The target was a bacterial protein containing a GIY-YIG domain, a fold commonly found in nucleases. Its binding site combined strands bearing aromatic and aliphatic side chains, helices rich in charged residues, and loops, including the N-terminal tail. The binder was a helical miniprotein of 69 residues.

Target sequence: MTAPAVKRPWYVYILACSDTTFYVGITPDLVEREKKHNTGKASYYTRVRLPVKMVYAEAQPDHSSARKREMELKRWRRDRKAALVASACNLLRA

Starting binder: QVTIEDLIEKYGLDGLEEFEDLMEEYRLSRRERLYLLRRMRRIAEENGPDEAYDEMERLFEEFIRRRNQ

Folding the sequences together gives this model.
């Protein structure tokens, strides 16, 4: 895949949903994406589980890296994701 | 007009929110975005939810590859 016209970091994030489940996603703009989820226009999963709150973020160098990490986190059990949220890796705790 | 929001709403899909960011990142024109969105709609109509995302990702990757030729 060729390089994009705009090169910028992507983030992997976790939202805590109203039913206490987690949603994992990726974005180049965390603030914009959390707002979009809470309008109900970002994803079907979160639309039926509003409000959502971003509880985790980590930076990745590009979309491809973020996508691989997203797929990894989506396979994790909830308690493992919760541990990550509490960890020093979480940009939102810094 | 076909939008990512329409696909999410009509077909109950997840994970599509990143495609708008990708279209912006590659600075796709309005015509290129409409082409991809129409193809994504067809994919959503013809595939189950488990396969739709993977097909749309493949579509996007192939489109970018051809665009640079």
């Amino acid at each position: 895949m060729t390089a994009p016209a705009v090169k910028r970091p992507w983030y992997v994030y976790i939202l805590a949903c109203s039913d206490t489940t987690f949603y994992v996603g990726i974005t180049p703009d965390l603030v914009e994406r959390e707002k979009k989820h809470n309008t109900g226009k970002a994803s079907y999963y979160t639309r039926v589980r509003l409000p959502v709150k971003m509880v985790y973020a980590e930076a990745q160098p590009d979309h491809s890296s973020a996508r691989k990490r997203e797929m990894e986190l989506k396979r994790w059990r909830r308690d493992r994701k919760a541990a990550l949220v509490a960890s020093a890796c979480n940009l939102l705790r810094a | 007009q076909v939008t990512i929001e329409d696909l999410i709403e009509k077909y109950g899909l997840d994970g599509l929110e990143e495609f708008e960011d990708l279209m912006e990142e590659y600075r796709l024109s309005r015509r290129e975005r409409l082409y991809l969105l129409r193809r994504m709609r067809r994919i959503a109509e013809e595939n189950g939810p488990d396969e739709a995302y993977d097909e749309m990702e493949r579509l996007f990757e192939e489109f970018i590859r051809r665009r640079n030729q």

All structures and outcomes described here were computed, and none was tested in the laboratory. Each variant was built from, and compared with, the best design so far, called the template.

## Variant 1: positions 22 and 26

Changing leucine 22 to isoleucine and tyrosine 26 to leucine was predicted to impair binding severely. No reliable pose was found. In the template, Leu22 lay against the target's Trp10 and His63, while Tyr26 touched its Pro4 and hydrogen-bonded to the backbone of its Thr2. Leucine cannot make that side-chain bond, and isoleucine branches closer to the backbone, so either edit could have spoiled the fit.

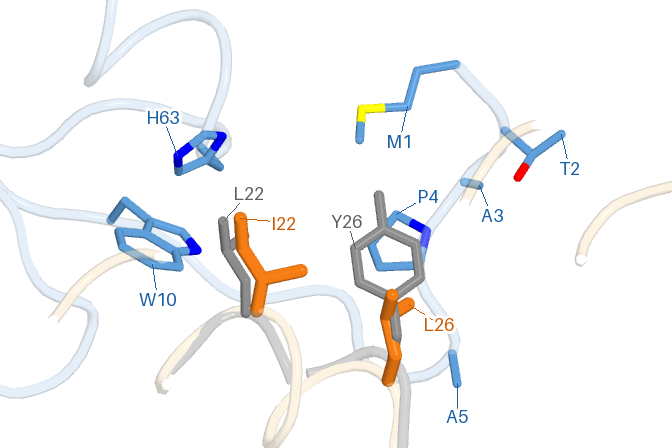
Leucine 22 to isoleucine and tyrosine 26 to leucine, overlaid on the template's pose, with old side chains gray, new ones orange and target residues, including Thr2, Pro4, Trp10 and His63, blue. The close-ups each come from a single predicted structure, whose polar contacts are dashed; a bond that most other predictions lack is treated as absent in the text.

## Variant 2: positions 17 and 26

With glutamate 17 to isoleucine and tyrosine 26 to glutamate, predicted affinity fell steeply, and the binder could not be placed with confidence. Glu17 had hydrogen-bonded to the target's Tyr23 and rested against its Arg33 and Ala42. Isoleucine offered no polar group there, and position 26 again lost its ring.

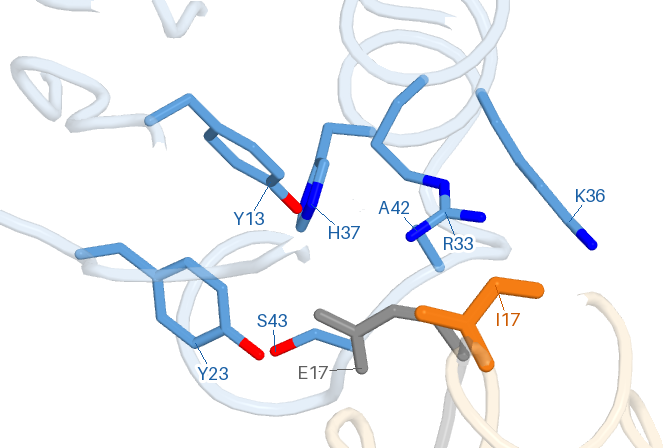
Glutamate 17 to isoleucine, overlaid on the template's pose near target Tyr23, Arg33 and Ala42.

## Variant 3: positions 25, 53, 57 and 60

The combination of glutamate 25 to aspartate, tyrosine 53 to glutamine, glutamate 57 to isoleucine and phenylalanine 60 to methionine ranked far lower, with no dependable pose. Glu25 had formed a salt bridge with the target's Arg8 and a hydrogen bond with its Trp10, which the shorter aspartate might not reach. The other edits removed rings lying against the target's Arg67 and Met1, and an acid paired with that arginine. No single cause could be isolated.

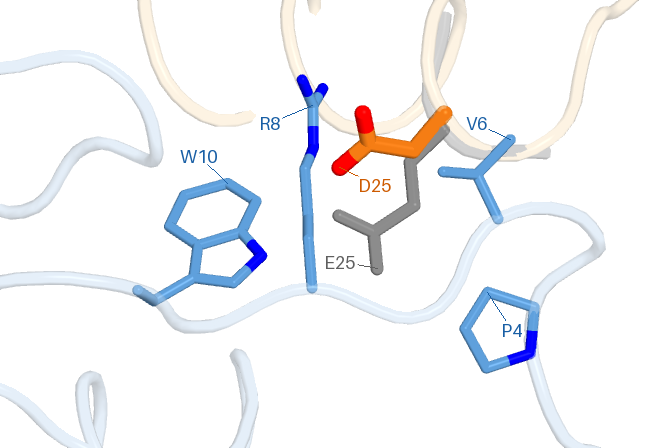
Glutamate 25 to aspartate, overlaid on the template's pose near target Pro4, Val6, Arg8 and Trp10.

## Variant 4: positions 8 and 18

Changing isoleucine 8 to valine and glutamate 18 to glutamine raised predicted affinity. Val8 still touched the target's Ser43 and Tyr44. Glu18 had sat near the target's Glu70, a pairing of like charges. Neutral Gln18 removed that repulsion while keeping the hydrogen bond to target His63 and the contact with Ile26, though not with Trp10. This relief plausibly outweighed a few lost contacts, although valine may have contributed. The variant became the template.

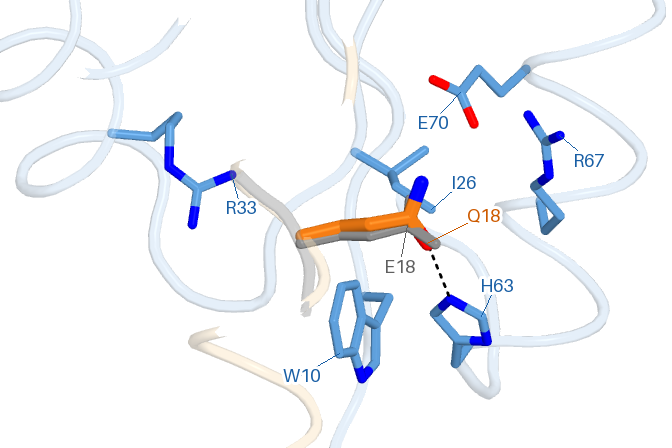
Glutamate 18 to glutamine, with target Trp10, Ile26, His63 and Glu70.

## Variant 5: positions 12, 17, 22 and 67

Together, glycine 12 to tryptophan, glutamate 17 to glutamine, leucine 22 to methionine and arginine 67 to threonine were expected to hurt badly. The pose became uncertain. Glu17 had accepted hydrogen bonds from the target's Tyr13 and Tyr23, which a neutral amide might weaken. Tryptophan added great bulk to a loop beside target Tyr44, and methionine altered the side chain against Trp10. The binder's own Arg67 had made no lasting contact.

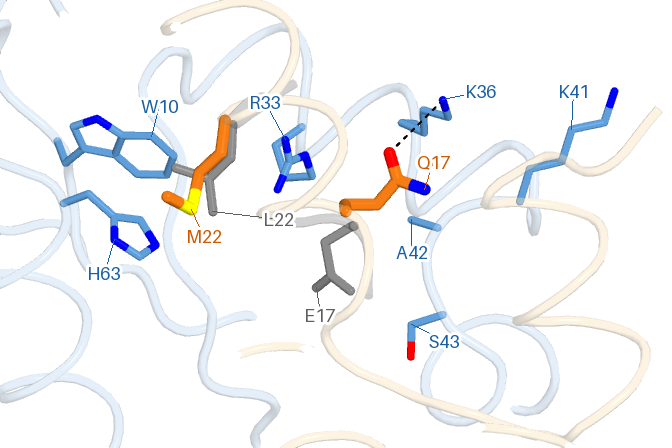
Glutamate 17 to glutamine and leucine 22 to methionine, with target Trp10, Arg33, Ala42 and His63.

## Variant 6: positions 5 and 20

After glutamate 5 to arginine and glutamate 20 to aspartate, the modelled interface deteriorated greatly. Asp20 preserved the salt bridge to the target's Lys36. Arg5 still touched the target's Lys41, but now brought positive charge against it, making repulsion the likelier explanation. A backbone hydrogen bond from binder Leu13 to target Tyr44 also disappeared.

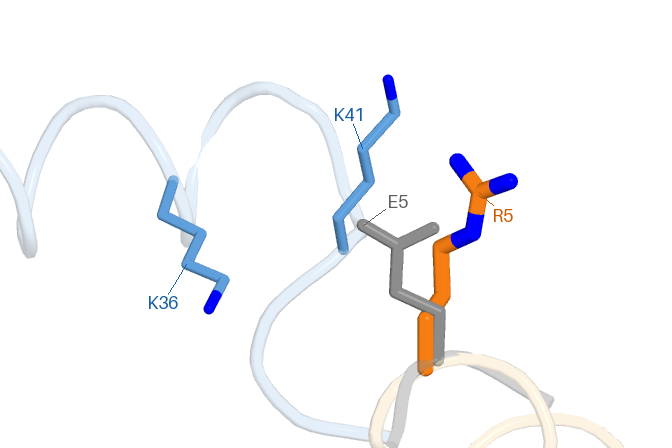
Glutamate 5 to arginine, with target Lys36 and Lys41.

## Variant 7: positions 18 and 21

Changing glutamine 18 to arginine and aspartate 21 to tyrosine lowered predicted affinity. Arg18 gained a salt bridge with the target's Glu70, but lost the bond to His63 and approached the target's positive Arg67. Tyr21 replaced a repulsion from target Glu32 with a hydrogen bond, yet gave up the salt bridge to Arg33. Binder Val8 also lost its contacts. Apparently the new polar interactions did not repay the losses.

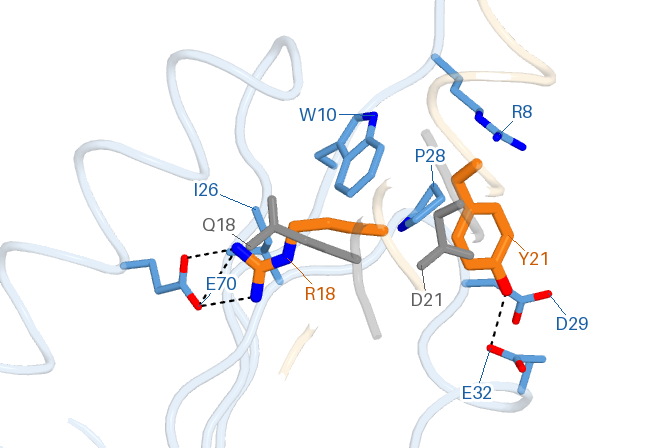
Glutamine 18 to arginine and aspartate 21 to tyrosine, with target Trp10, Pro28, Glu32 and Glu70.

## Variant 8: positions 13, 17, 21 and 67

A variant carrying leucine 13 to valine, glutamate 17 to serine, aspartate 21 to glutamate and arginine 67 to glutamate ranked much lower and had no trustworthy pose. Serine was probably too short to reach the target tyrosines that Glu17 had engaged. Lengthening Asp21 kept its charge but may have upset its fit between the target's Arg33 and Glu32. The other two edits could also have contributed.

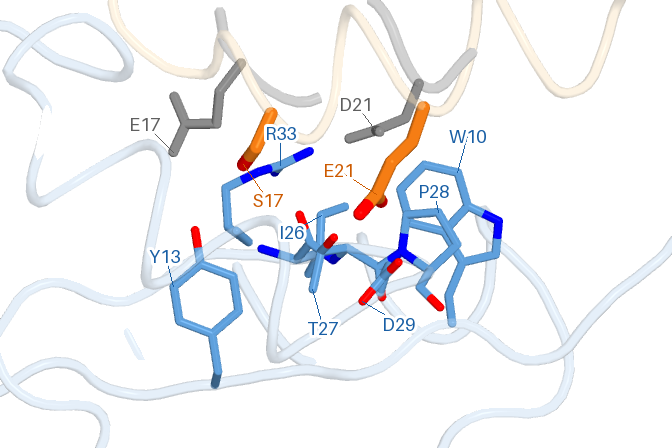
Glutamate 17 to serine and aspartate 21 to glutamate, overlaid on the template's pose near target Trp10, Tyr13, Pro28 and Arg33.

## Variant 9: positions 12 and 34

With glycine 12 to proline and leucine 34 to glutamine, the modelled interface improved. Gly12 had only grazed the target's Tyr44, whereas Pro12 packed against it. Proline pairs well with aromatic rings and may also have stiffened the loop. Binder Val8 left Tyr44 but gained contacts with target Ala42 and Arg47. Position 34, in the third helix, had no steady contact before or after, so proline was the more evident explanation. Both edits were carried forward.

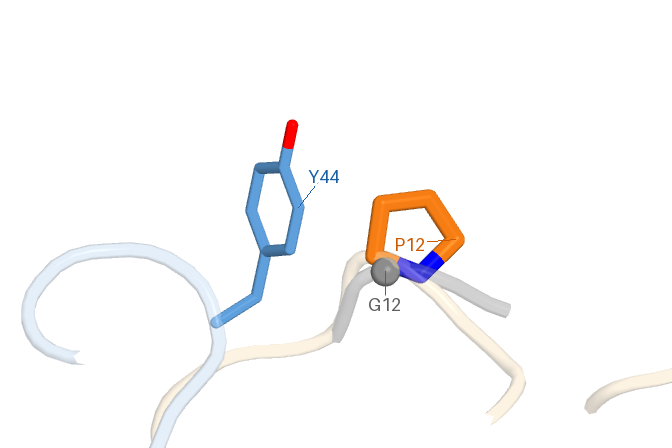
Glycine 12 to proline, beside target Tyr44.

## Variant 10: positions 14 and 20

Changing aspartate 14 to glycine and glutamate 20 to glutamine was expected to hurt greatly, and no convincing pose emerged. From the binder's first loop, Asp14 had hydrogen-bonded to the target's Ser43 and the backbone of its Tyr44 and Tyr45. Glycine left no side chain for this network, while Gln20 lacked the charge that had paired with target Lys36.

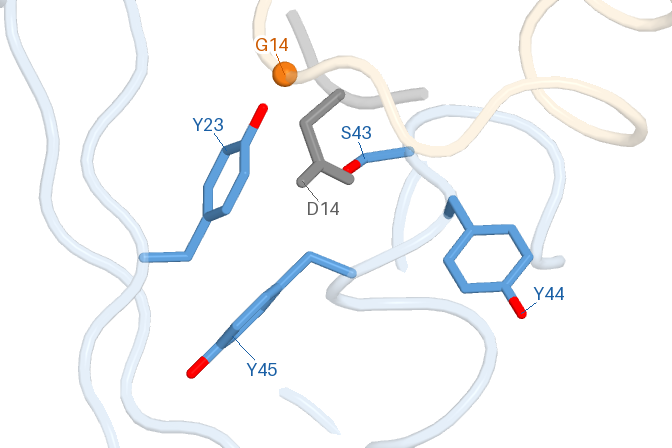
Aspartate 14 to glycine, with target Tyr23, Ser43, Tyr44 and Tyr45.

## Variant 11: positions 8 and 27

The pair valine 8 to isoleucine and arginine 27 to proline caused a large fall in predicted affinity, leaving the pose in doubt. Val8 had touched the target's Ala42 and Ser43, and Arg27 its Ala5. Because the starting design had accommodated Ile8, suspicion fell mainly on proline, which may have distorted the loop after the second helix.

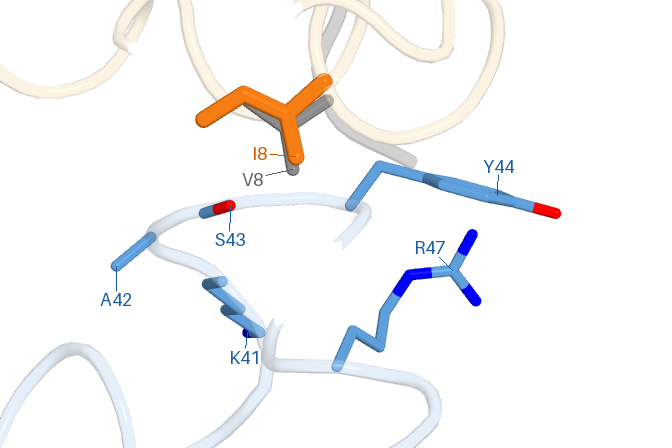
Valine 8 to isoleucine, with target Ala42, Ser43, Tyr44 and Arg47.

## Variant 12: positions 13, 46, 48 and 53

Introducing leucine 13 to isoleucine, glutamate 46 to arginine, glycine 48 to aspartate and tyrosine 53 to phenylalanine was predicted to improve binding. Phe53 still lay against the target's Arg67, suggesting that the hydroxyl was dispensable. Positions 46 and 48 made no steady contact, and both Ile13 and Asp14 lost hydrogen bonds to the backbone of target Tyr44. The contacts therefore did not explain the gain. All four edits entered the template.

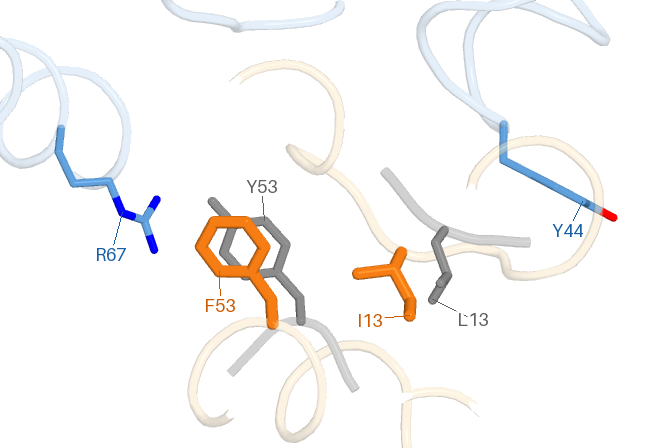
Leucine 13 to isoleucine and tyrosine 53 to phenylalanine, with target Tyr44 and Arg67.

## Variant 13: positions 17 and 22

With glutamate 17 to methionine and leucine 22 to phenylalanine, the design ranked far lower and could not be positioned reliably. Methionine could not reproduce the hydrogen bond from Glu17 to target Tyr23, and phenylalanine may have crowded the target's Trp10 and His63. Both positions had appeared in earlier steep declines, though never alone.

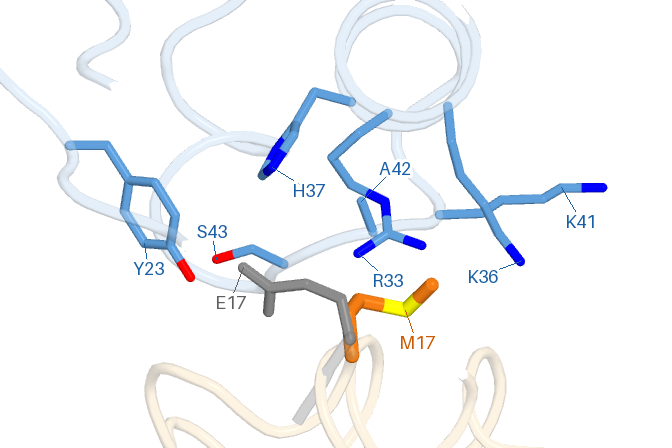
Glutamate 17 to methionine, overlaid on the template's pose near target Tyr23, Arg33 and Ala42.

## Variant 14: positions 12 and 53

Changing proline 12 to glycine and phenylalanine 53 to leucine made the modelled interface deteriorate sharply. Gly12 only brushed the target's Tyr44, and Leu53 scarcely reached its Arg67. An aromatic face can attract an arginine's flat, positive end in a way that leucine cannot. Binder Glu5 also lost a salt bridge to target Lys36, and Glu9 a hydrogen bond to target Arg47.

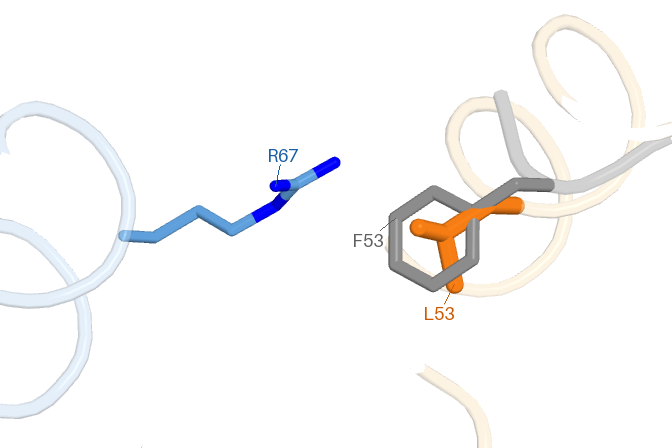
Phenylalanine 53 to leucine, beside target Arg67.

## Variant 15: positions 12 and 55

Predicted affinity fell with proline 12 to methionine and glutamate 55 to arginine. Met12 still packed against the target's Tyr44, and binder Val8 and Asp14 regained contacts nearby, while position 55 stayed clear of the target. However, Glu5 and Glu9 lost the same interactions as in variant 14. This suggested that proline helped position the first helix, beyond simply covering the tyrosine.

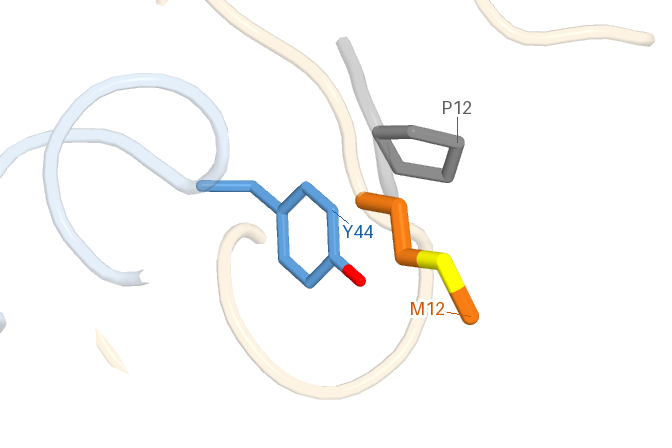
Proline 12 to methionine, beside target Tyr44.

## Variant 16: positions 23 and 54

The variant with methionine 23 to phenylalanine and aspartate 54 to alanine ranked higher. Neither new side chain touched the target steadily, and Asp54 had made only marginal contact with its Arg67. Binder Asp21 gained a hydrogen bond to target Thr27. Better internal packing, or alanine's preference for helices, might have helped indirectly, but the contacts left the cause open. This variant became the template.

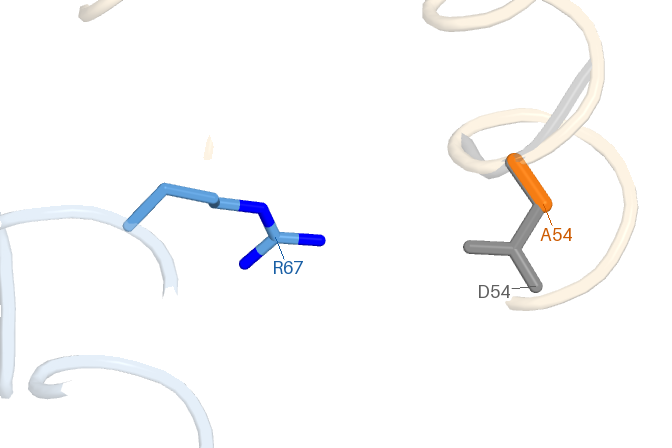
Aspartate 54 to alanine, near target Arg67.

## Variant 17: positions 8 and 18

Changing valine 8 to isoleucine and glutamine 18 to glutamate was predicted to impair binding. Ile8 added a contact with the target's Lys41, but Glu18 lost the hydrogen bonds that Gln18 had made to target His63 and Glu70, and restored the repulsion from the latter. This mirrored variant 4 and supported the charge explanation, although the two positions again changed together.

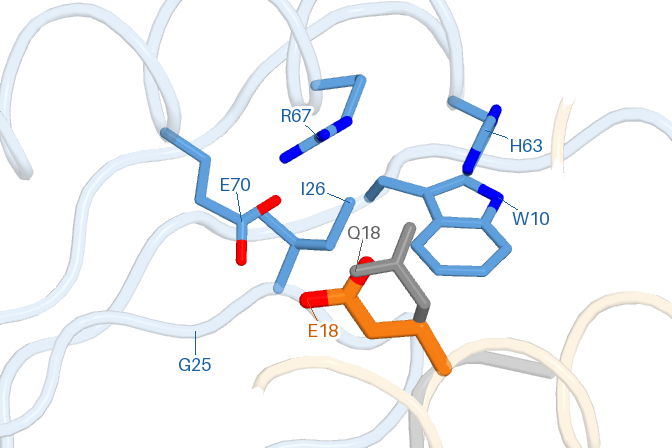
Glutamine 18 to glutamate, with target Ile26, His63, Arg67 and Glu70.

## What the predictions favored

Variant 16 was the best design overall, ranking far above the start with a confidently modelled interface. It combined the edits of variants 4, 9, 12 and 16.

Final binder: QVTIEDLVEKYPIDGLEQFEDLFEEYRLSRRERQYLLRRMRRIAERNDPDEAFAEMERLFEEFIRRRNQ

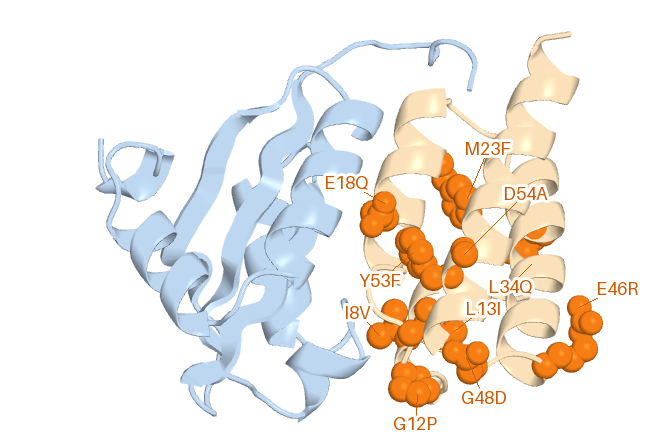
The final complex, with the target pale blue, the binder pale orange and side chains that differ from the start as orange spheres.

Because edits always came in groups, the preferences at individual positions remained inferences. The binder's second helix carried the center of the interface. There the predictions favored glutamate at 17 against the target's Tyr23 and Arg33, neutral glutamine at 18 between its His63 and Glu70, and aspartate at 21 paired with its Arg33. They also favored retaining Leu22 against target Trp10, Glu25 reaching target Arg8 and Trp10, and Tyr26 along the target's N-terminal tail.

On one flank, the preferred binder had acids at 5 and 20 near the target's lysines, valine at 8, proline at 12 against target Tyr44, and aspartate at 14. On the other, it had an aromatic ring at 53 and an acid at 57 against target Arg67, with Phe60 on target Met1.

The predictions argued against either charge at position 18, positive charge at 5, proline at 27, glycine at 12 or 14, loss of the ring at 26 or 53, and replacement of Glu17 or Leu22, even by similar side chains.